Fitting an antibody to a helix-turn-helix type 11 domain-containing protein

How does an antibody hold a helical surface where greasy side chains sit among charged ones? Covering a leucine is usually favorable, but covering a lysine or glutamate strips away water that must be compensated for. Our target, a helix-turn-helix type 11 domain-containing protein from Ligilactobacillus, poses this problem. The structures here are modeled, so read every effect on binding as a prediction rather than a measurement.

The target sequence: MTINGIPTTDKHIIAIYNLLLNATLEKPIRTSFLKAATGLNERTIRDRINRLVFDYGIPAGTTRTQNAGYFIAKTEEELKAIYLPILAQGKEELRRVSKLKENFTNWNKEEQ

The starting antibody Fv: VH: QVQLVQSGAEVKKPGASVKVSCKAFGYTPALELIHWVRQAPGQGLEWVGWIDLEAPVTRYAQKFQGRVTMTRDTSISTAYMELSRLRSDDTAVYYCARQIIRGDLFGLQYWGQGTMVTVSS VL: DIQMTQSPSSVSASVGDRVTIACQASQSIKSDLNWYQQRPGKAPQLLIYKASSLYSGVPSRFSGSGSGTDFTLTINSLQPEDFATYYCQQDLKYPLTFGGGTKLEIK

This is the structural model for those sequences.
Amino acid sequence: MTINGIPTTDKHIIAIYNLLLNATLEKPIRTSFLKAATGLNERTIRDRINRLVFDYGIPAGTTRTQNAGYFIAKTEEELKAIYLPILAQGKEELRRVSKLKENFTNWNKEEQ
Amino acid sequence: QVQLVQSGAEVKKPGASVKVSCKAFGYTPALELIHWVRQAPGQGLEWVGWIDLEAPVTRYAQKFQGRVTMTRDTSISTAYMELSRLRSDDTAVYYCARQIIRGDLFGLQYWGQGTMVTVSS
Amino acid sequence: DIQMTQSPSSVSASVGDRVTIACQASQSIKSDLNWYQQRPGKAPQLLIYKASSLYSGVPSRFSGSGSGTDFTLTINSLQPEDFATYYCQQDLKYPLTFGGGTKLEIK
């Protein structure tokens, strides 16, 4: 299977990705639902979503570190809801924000 | 071509404020921060802070907290740094510098020409 | 705050010489060090990022090395345009801090 044109055999990444495809800022996929659907603990779920961002070019995230839920950003408003809370934190967060902005542009091009 | 053009030199009295502008040309989809760095005559470089070009998010060096305000006007691609309650040791050239963050590249890639601010009685 | 100390404060050299400039951090900054060149009357320009990565358009006679607290900038075969002041700068922690500079003068 491919995610954003990149081959993967990690069934946990595939499961999480498929669940996120219909998630929005208004109707995010809660961490508790991801845990129940995949059987993974919360730390592993965060790791797989982080890999979706950095390795697969997916503009995925949550609005904060608590149980707000996960989605893929489709609008500028959704993208800002993910990154504004983390923008002024630290160097690793700045790298993540820059990657999210690039992913958003590429993922949401007209031909997608 | 990424280019930064700053406003002209300023002469101010102690206790006044100064607002320096930095017009940015060009665009990338990556995170772009405008940093402000100053250099007193014959001295080294001192970081003041940064502002995000696309959102009003800032970070200031603690030394300037409470005296510096960074703003932007996205309609004209211009960042501003305002320094208040000026004193003679604020006399410096003030540079804006654009940081385009990609991977491990965190250096300040593009610099404005500098704005001399002189604070004297 | 992380203090950055450069040495020497100035150096005299001739065209064609090899010059090494040192930069020391008051605590480990891993490899999060940048080098800048500032020619008289001009803004600084980025030379090297992440201790050893050459920025786009910078001549290959410039190189950087080091990690942790001790870093060096090396200029092989000095050219007339290399007579300038050089600054190191850490970007691991805020506030971002620069070294005091090393002025490279023509002998």

Antibody residues are marked heavy or light and numbered sequentially along each chain; unmarked residues belong to the target. Each mutant is made from, and compared with, the working design, the best one so far.

Q: Heavy P29, in CDR-H1, rests against the target's T105. What does heavy P29→K do?

A: Computed binding stays about level, and proline remains. The lysine touches E102 and T105 and hydrogen-bonds to N106, but repulsion from nearby K109 may cancel the gain.

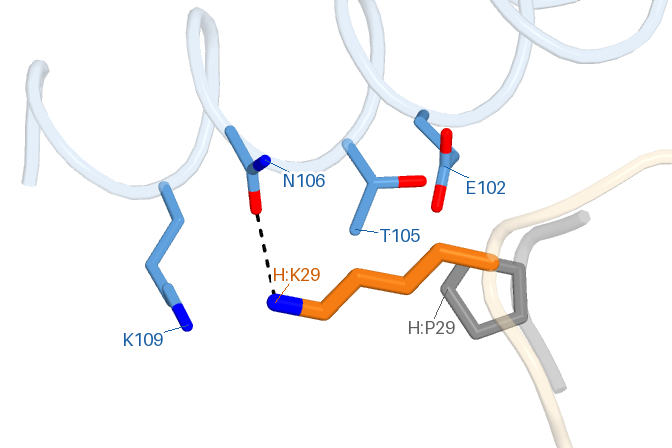
Heavy P29→K beside target E102, T105, N106 and K109, with the old side chain gray, the new one orange and target residues blue. Each close-up shows one of several predicted models, with close polar atoms joined by dashes; the discussion ignores those that don't recur across predictions.

Q: Heavy R59, in CDR-H2, hydrogen-bonds to the backbone of A88. How does heavy R59→V fare?

A: It scores above the working design and is carried forward. Valine packs against A88, and heavy W50 gains contact with L87. A compact nonpolar group probably suits this patch better than a long, charged one.

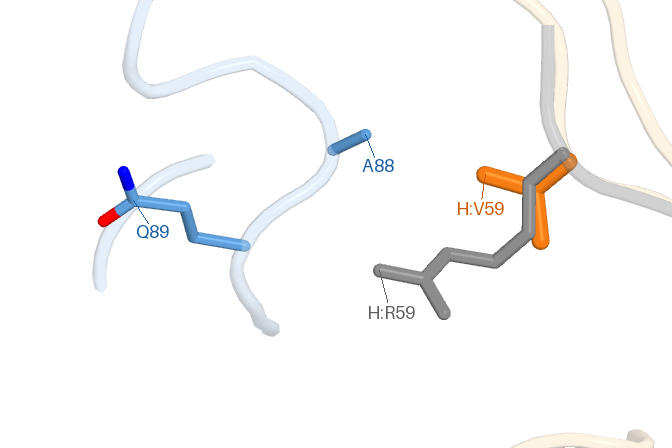
Heavy R59→V beside target A88 and Q89.

Q: Heavy I101, in CDR-H3, lies against L94 and S98, with a backbone hydrogen bond to S98. What follows from heavy I101→N?

A: Computed binding goes down sharply. The mutant has no reliable modeled placement, but a polar amide is plausibly a poor cover for L94.

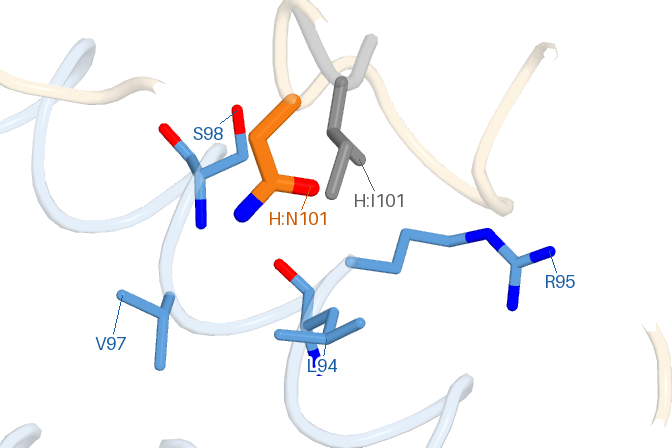
Heavy I101→N, overlaid on the earlier pose, with target L94, R95, V97 and S98.

Q: Light D32, in CDR-L1, forms a salt bridge with K91. What about light D32→Y?

A: It is expected to hurt badly. The bound arrangement becomes uncertain, likely because K91 loses a negative partner.

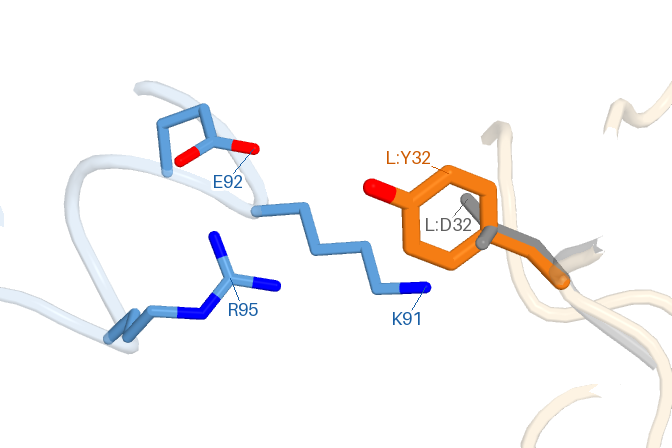
Light D32→Y, overlaid on the earlier pose, with target K91, E92 and R95.

Q: Return to heavy I101, against L94 and S98. How does heavy I101→L compare?

A: It is far inferior by the score. Leucine keeps the L94 contact and the backbone hydrogen bond but stops packing against S98. Heavy P29 and heavy A30 also lose E102, and the proline loses T105. Isoleucine's particular branching may help seat the neighboring loop.

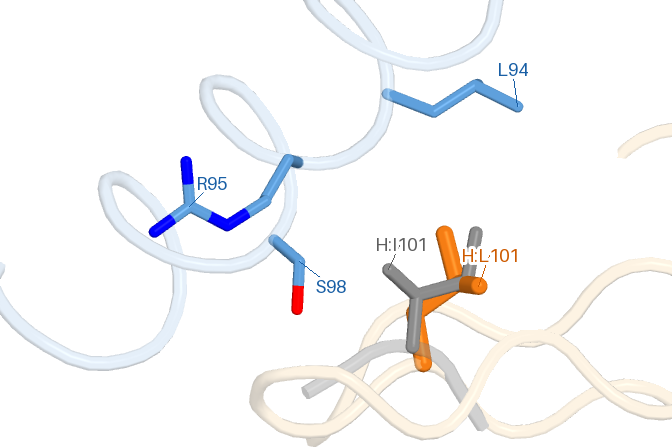
Heavy I101→L beside target L94, R95 and S98.

Q: In the working design, heavy D104 of CDR-H3 makes a salt bridge with R95. What happens with heavy D104→Y?

A: The mutant scores far below the working design and cannot be placed with confidence. Either lost charge or added bulk could be responsible.

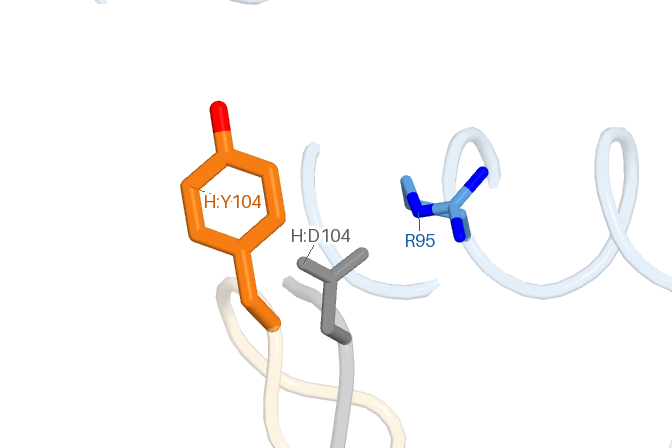
Heavy D104→Y, overlaid on the earlier pose, with target R95.

Q: Next door, heavy G103 makes a backbone hydrogen bond to R95. What would you expect of heavy G103→R?

A: Computed binding goes down steeply, leaving no dependable structure. Arginine may repel R95, or the loop may need a backbone shape that glycine adopts more easily.

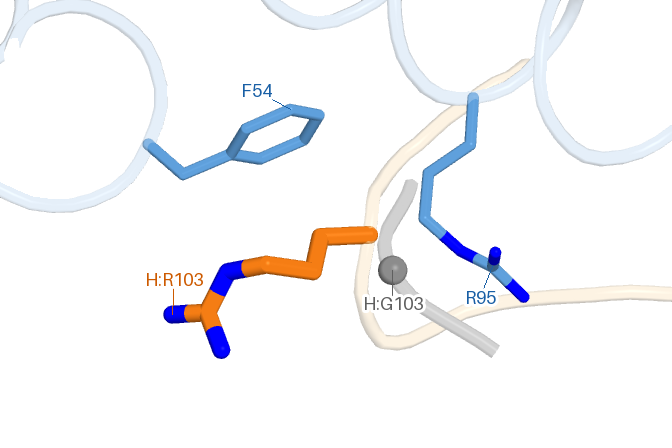
Heavy G103→R, overlaid on the earlier pose, with target F54 and R95.

Q: Heavy L31, in CDR-H1, touches L87, L94, V97, S98 and K101, with a backbone hydrogen bond to S98. What does heavy L31→G do?

A: It is expected to hurt greatly, and its placement is unclear. Removing the side chain probably uncovers a broad nonpolar patch and loosens the loop.

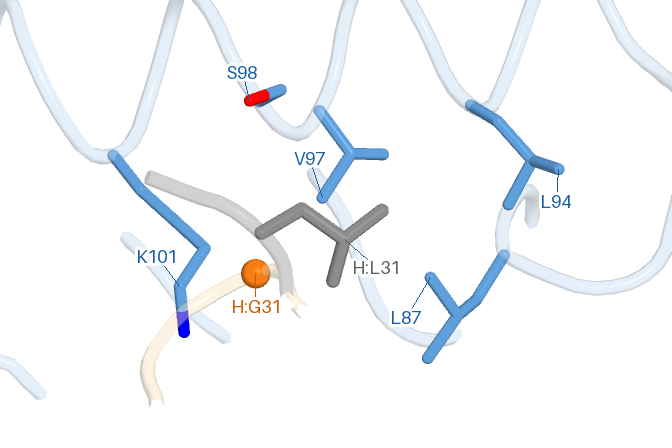
Heavy L31→G, overlaid on the earlier pose, with target L87, L94, V97, S98 and K101.

Q: Heavy R102, in CDR-H3, forms a salt bridge with the target's E102. How does heavy R102→Q fare?

A: It scores about the same, so arginine stays. Glutamine hydrogen-bonds to E102, suggesting that a neutral polar partner is enough here.

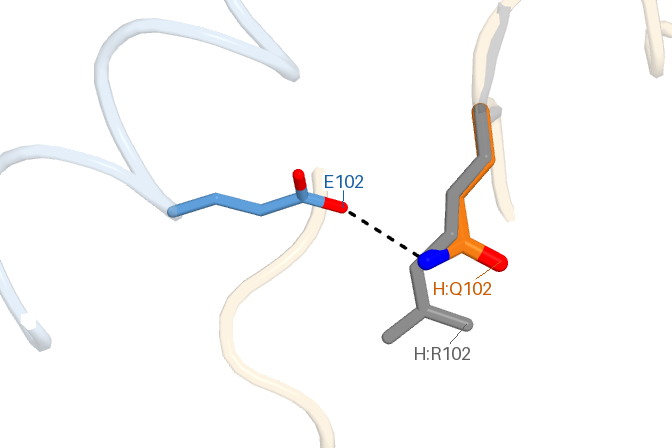
Heavy R102→Q beside target E102.

Q: Consider again heavy D104 and its salt bridge with R95. What comes of heavy D104→T?

A: This mutant is far inferior by the score, with no trustworthy pose. Since small threonine and large tyrosine both fare poorly, the missing negative charge is a likelier cause than bulk.

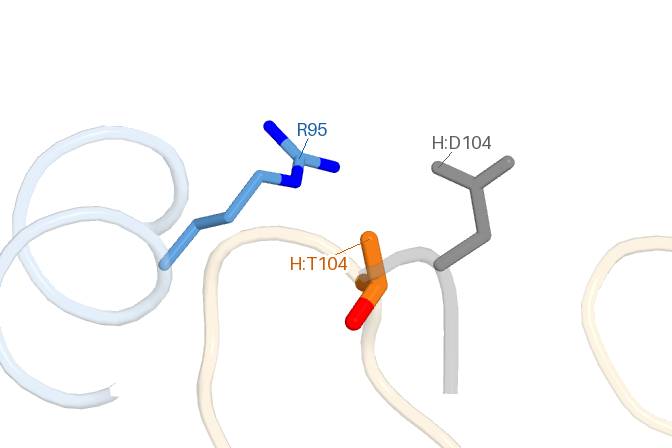
Heavy D104→T, overlaid on the earlier pose, with target R95.

Q: Heavy A30, in CDR-H1, sits against E102. What about heavy A30→L?

A: Computed binding goes up, and the substitution joins the working design. Leucine still touches E102, while heavy P29 trades its packing on that residue for a hydrogen bond between their backbones. The benefit may come from how the loop settles.

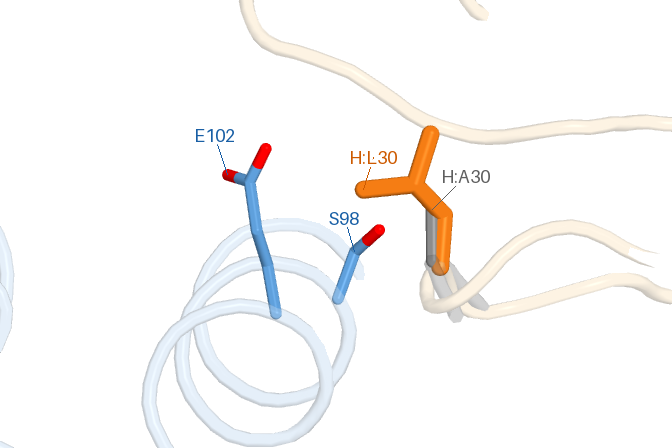
Heavy A30→L beside target S98 and E102.

Q: Heavy P29 now has that backbone bond to E102 and still touches T105. What does heavy P29→Y change?

A: The score hardly moves, and proline is retained. Tyrosine keeps both interactions, and heavy W50 picks up A88. With lysine also tolerated earlier, this side chain seems to matter little.

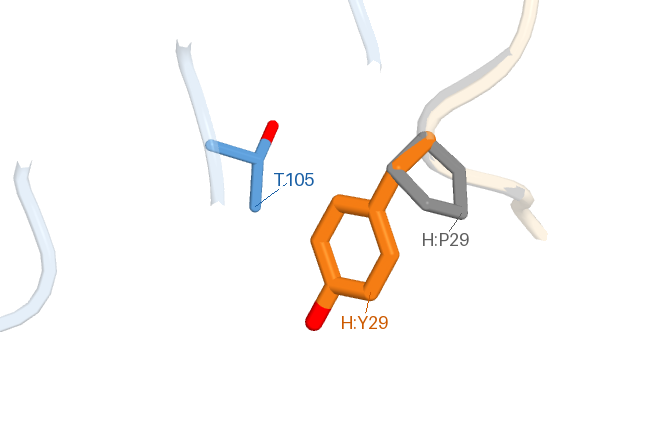
Heavy P29→Y beside target T105.

Q: Heavy D52, in CDR-H2, lies against L87. How does heavy D52→Y compare?

A: It is superior by the score and becomes the working design. Tyrosine packs against Y83, L84 and L87 and hydrogen-bonds to Y83 and K101. Heavy W50 gains contact with A88, and heavy A55 with L84. A ring with a polar tip probably suits this mixed surface better than a carboxylate, enough to outweigh heavy E54 now lying near the like-charged E76.

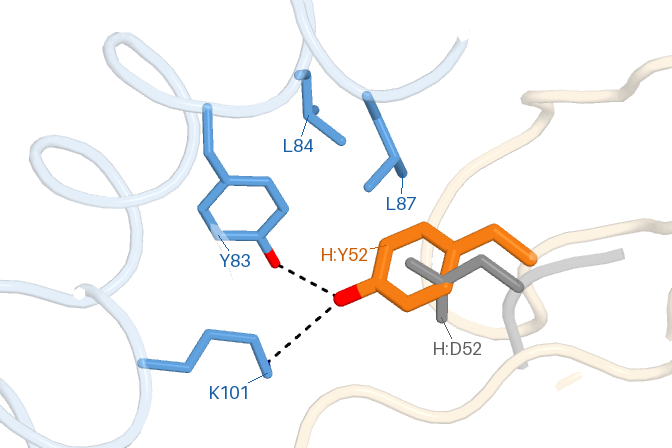
Heavy D52→Y beside target Y83, L84, L87 and K101.

Q: Light D32 both packs against K91 and forms a salt bridge with it. What follows from light D32→T?

A: It scores far below the working design, and its contacts cannot be read reliably. Threonine and tyrosine differ greatly in size but both remove the charge, which points to the salt bridge.

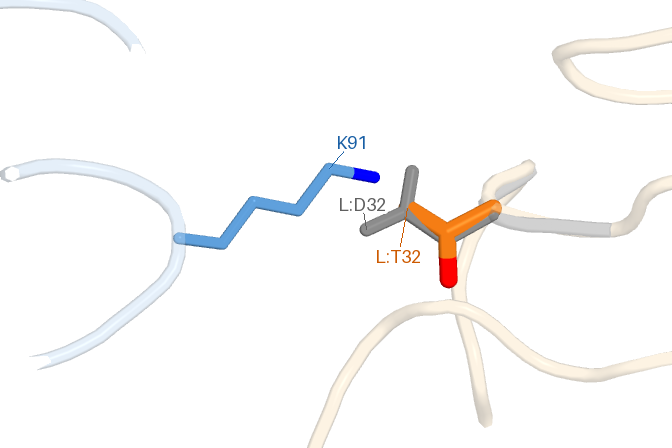
Light D32→T, overlaid on the earlier pose, with target K91.

Q: In the current model, heavy L30 only grazes K101. What happens with heavy L30→Y?

A: Computed binding is essentially unchanged, so leucine stays. Tyrosine reaches E102, while light D32 loses its packing against K91, and these changes may offset each other.

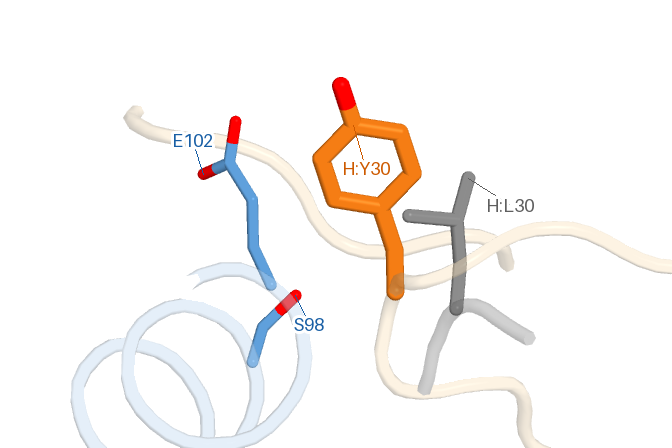
Heavy L30→Y beside target S98 and E102.

The best design overall carries heavy A30→L, heavy D52→Y and heavy R59→V. It scores far above the start, and its interface is predicted with confidence.

Its sequence: VH: QVQLVQSGAEVKKPGASVKVSCKAFGYTPLLELIHWVRQAPGQGLEWVGWIYLEAPVTVYAQKFQGRVTMTRDTSISTAYMELSRLRSDDTAVYYCARQIIRGDLFGLQYWGQGTMVTVSS VL: DIQMTQSPSSVSASVGDRVTIACQASQSIKSDLNWYQQRPGKAPQLLIYKASSLYSGVPSRFSGSGSGTDFTLTINSLQPEDFATYYCQQDLKYPLTFGGGTKLEIK

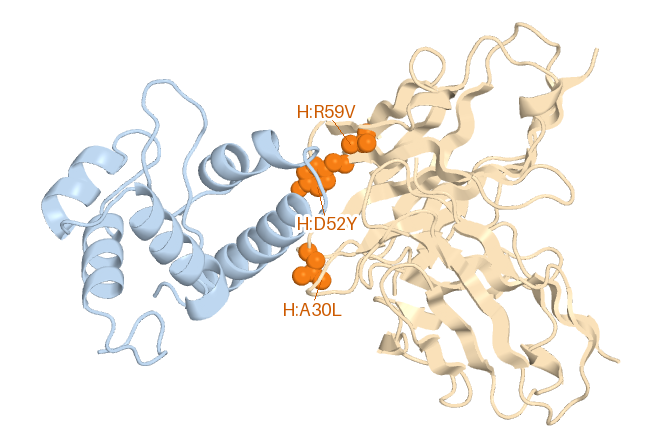
The whole final complex, with the target pale blue, the binder pale orange and side chains that differ from the start as orange spheres.

So what does this target want? The predictions favor well-fitted nonpolar cover along the helix: leucine at heavy 31 across L87, L94 and V97, isoleucine at heavy 101 against L94 and S98, and valine at heavy 59 on A88. Tyrosine at heavy 52 supplies both packing and hydrogen bonds. Leucine is preferred to alanine at heavy 30, perhaps indirectly, and tyrosine does about as well.

They also favor aspartates at light 32 and heavy 104, facing K91 and R95, with glycine at heavy 103. They argue against neutralizing those acids, putting arginine at heavy 103, stripping the side chain from heavy 31, or replacing heavy I101 even with leucine. Heavy 29 and heavy 102 appear more forgiving, with the latter accepting a neutral hydrogen-bond donor in place of its charge.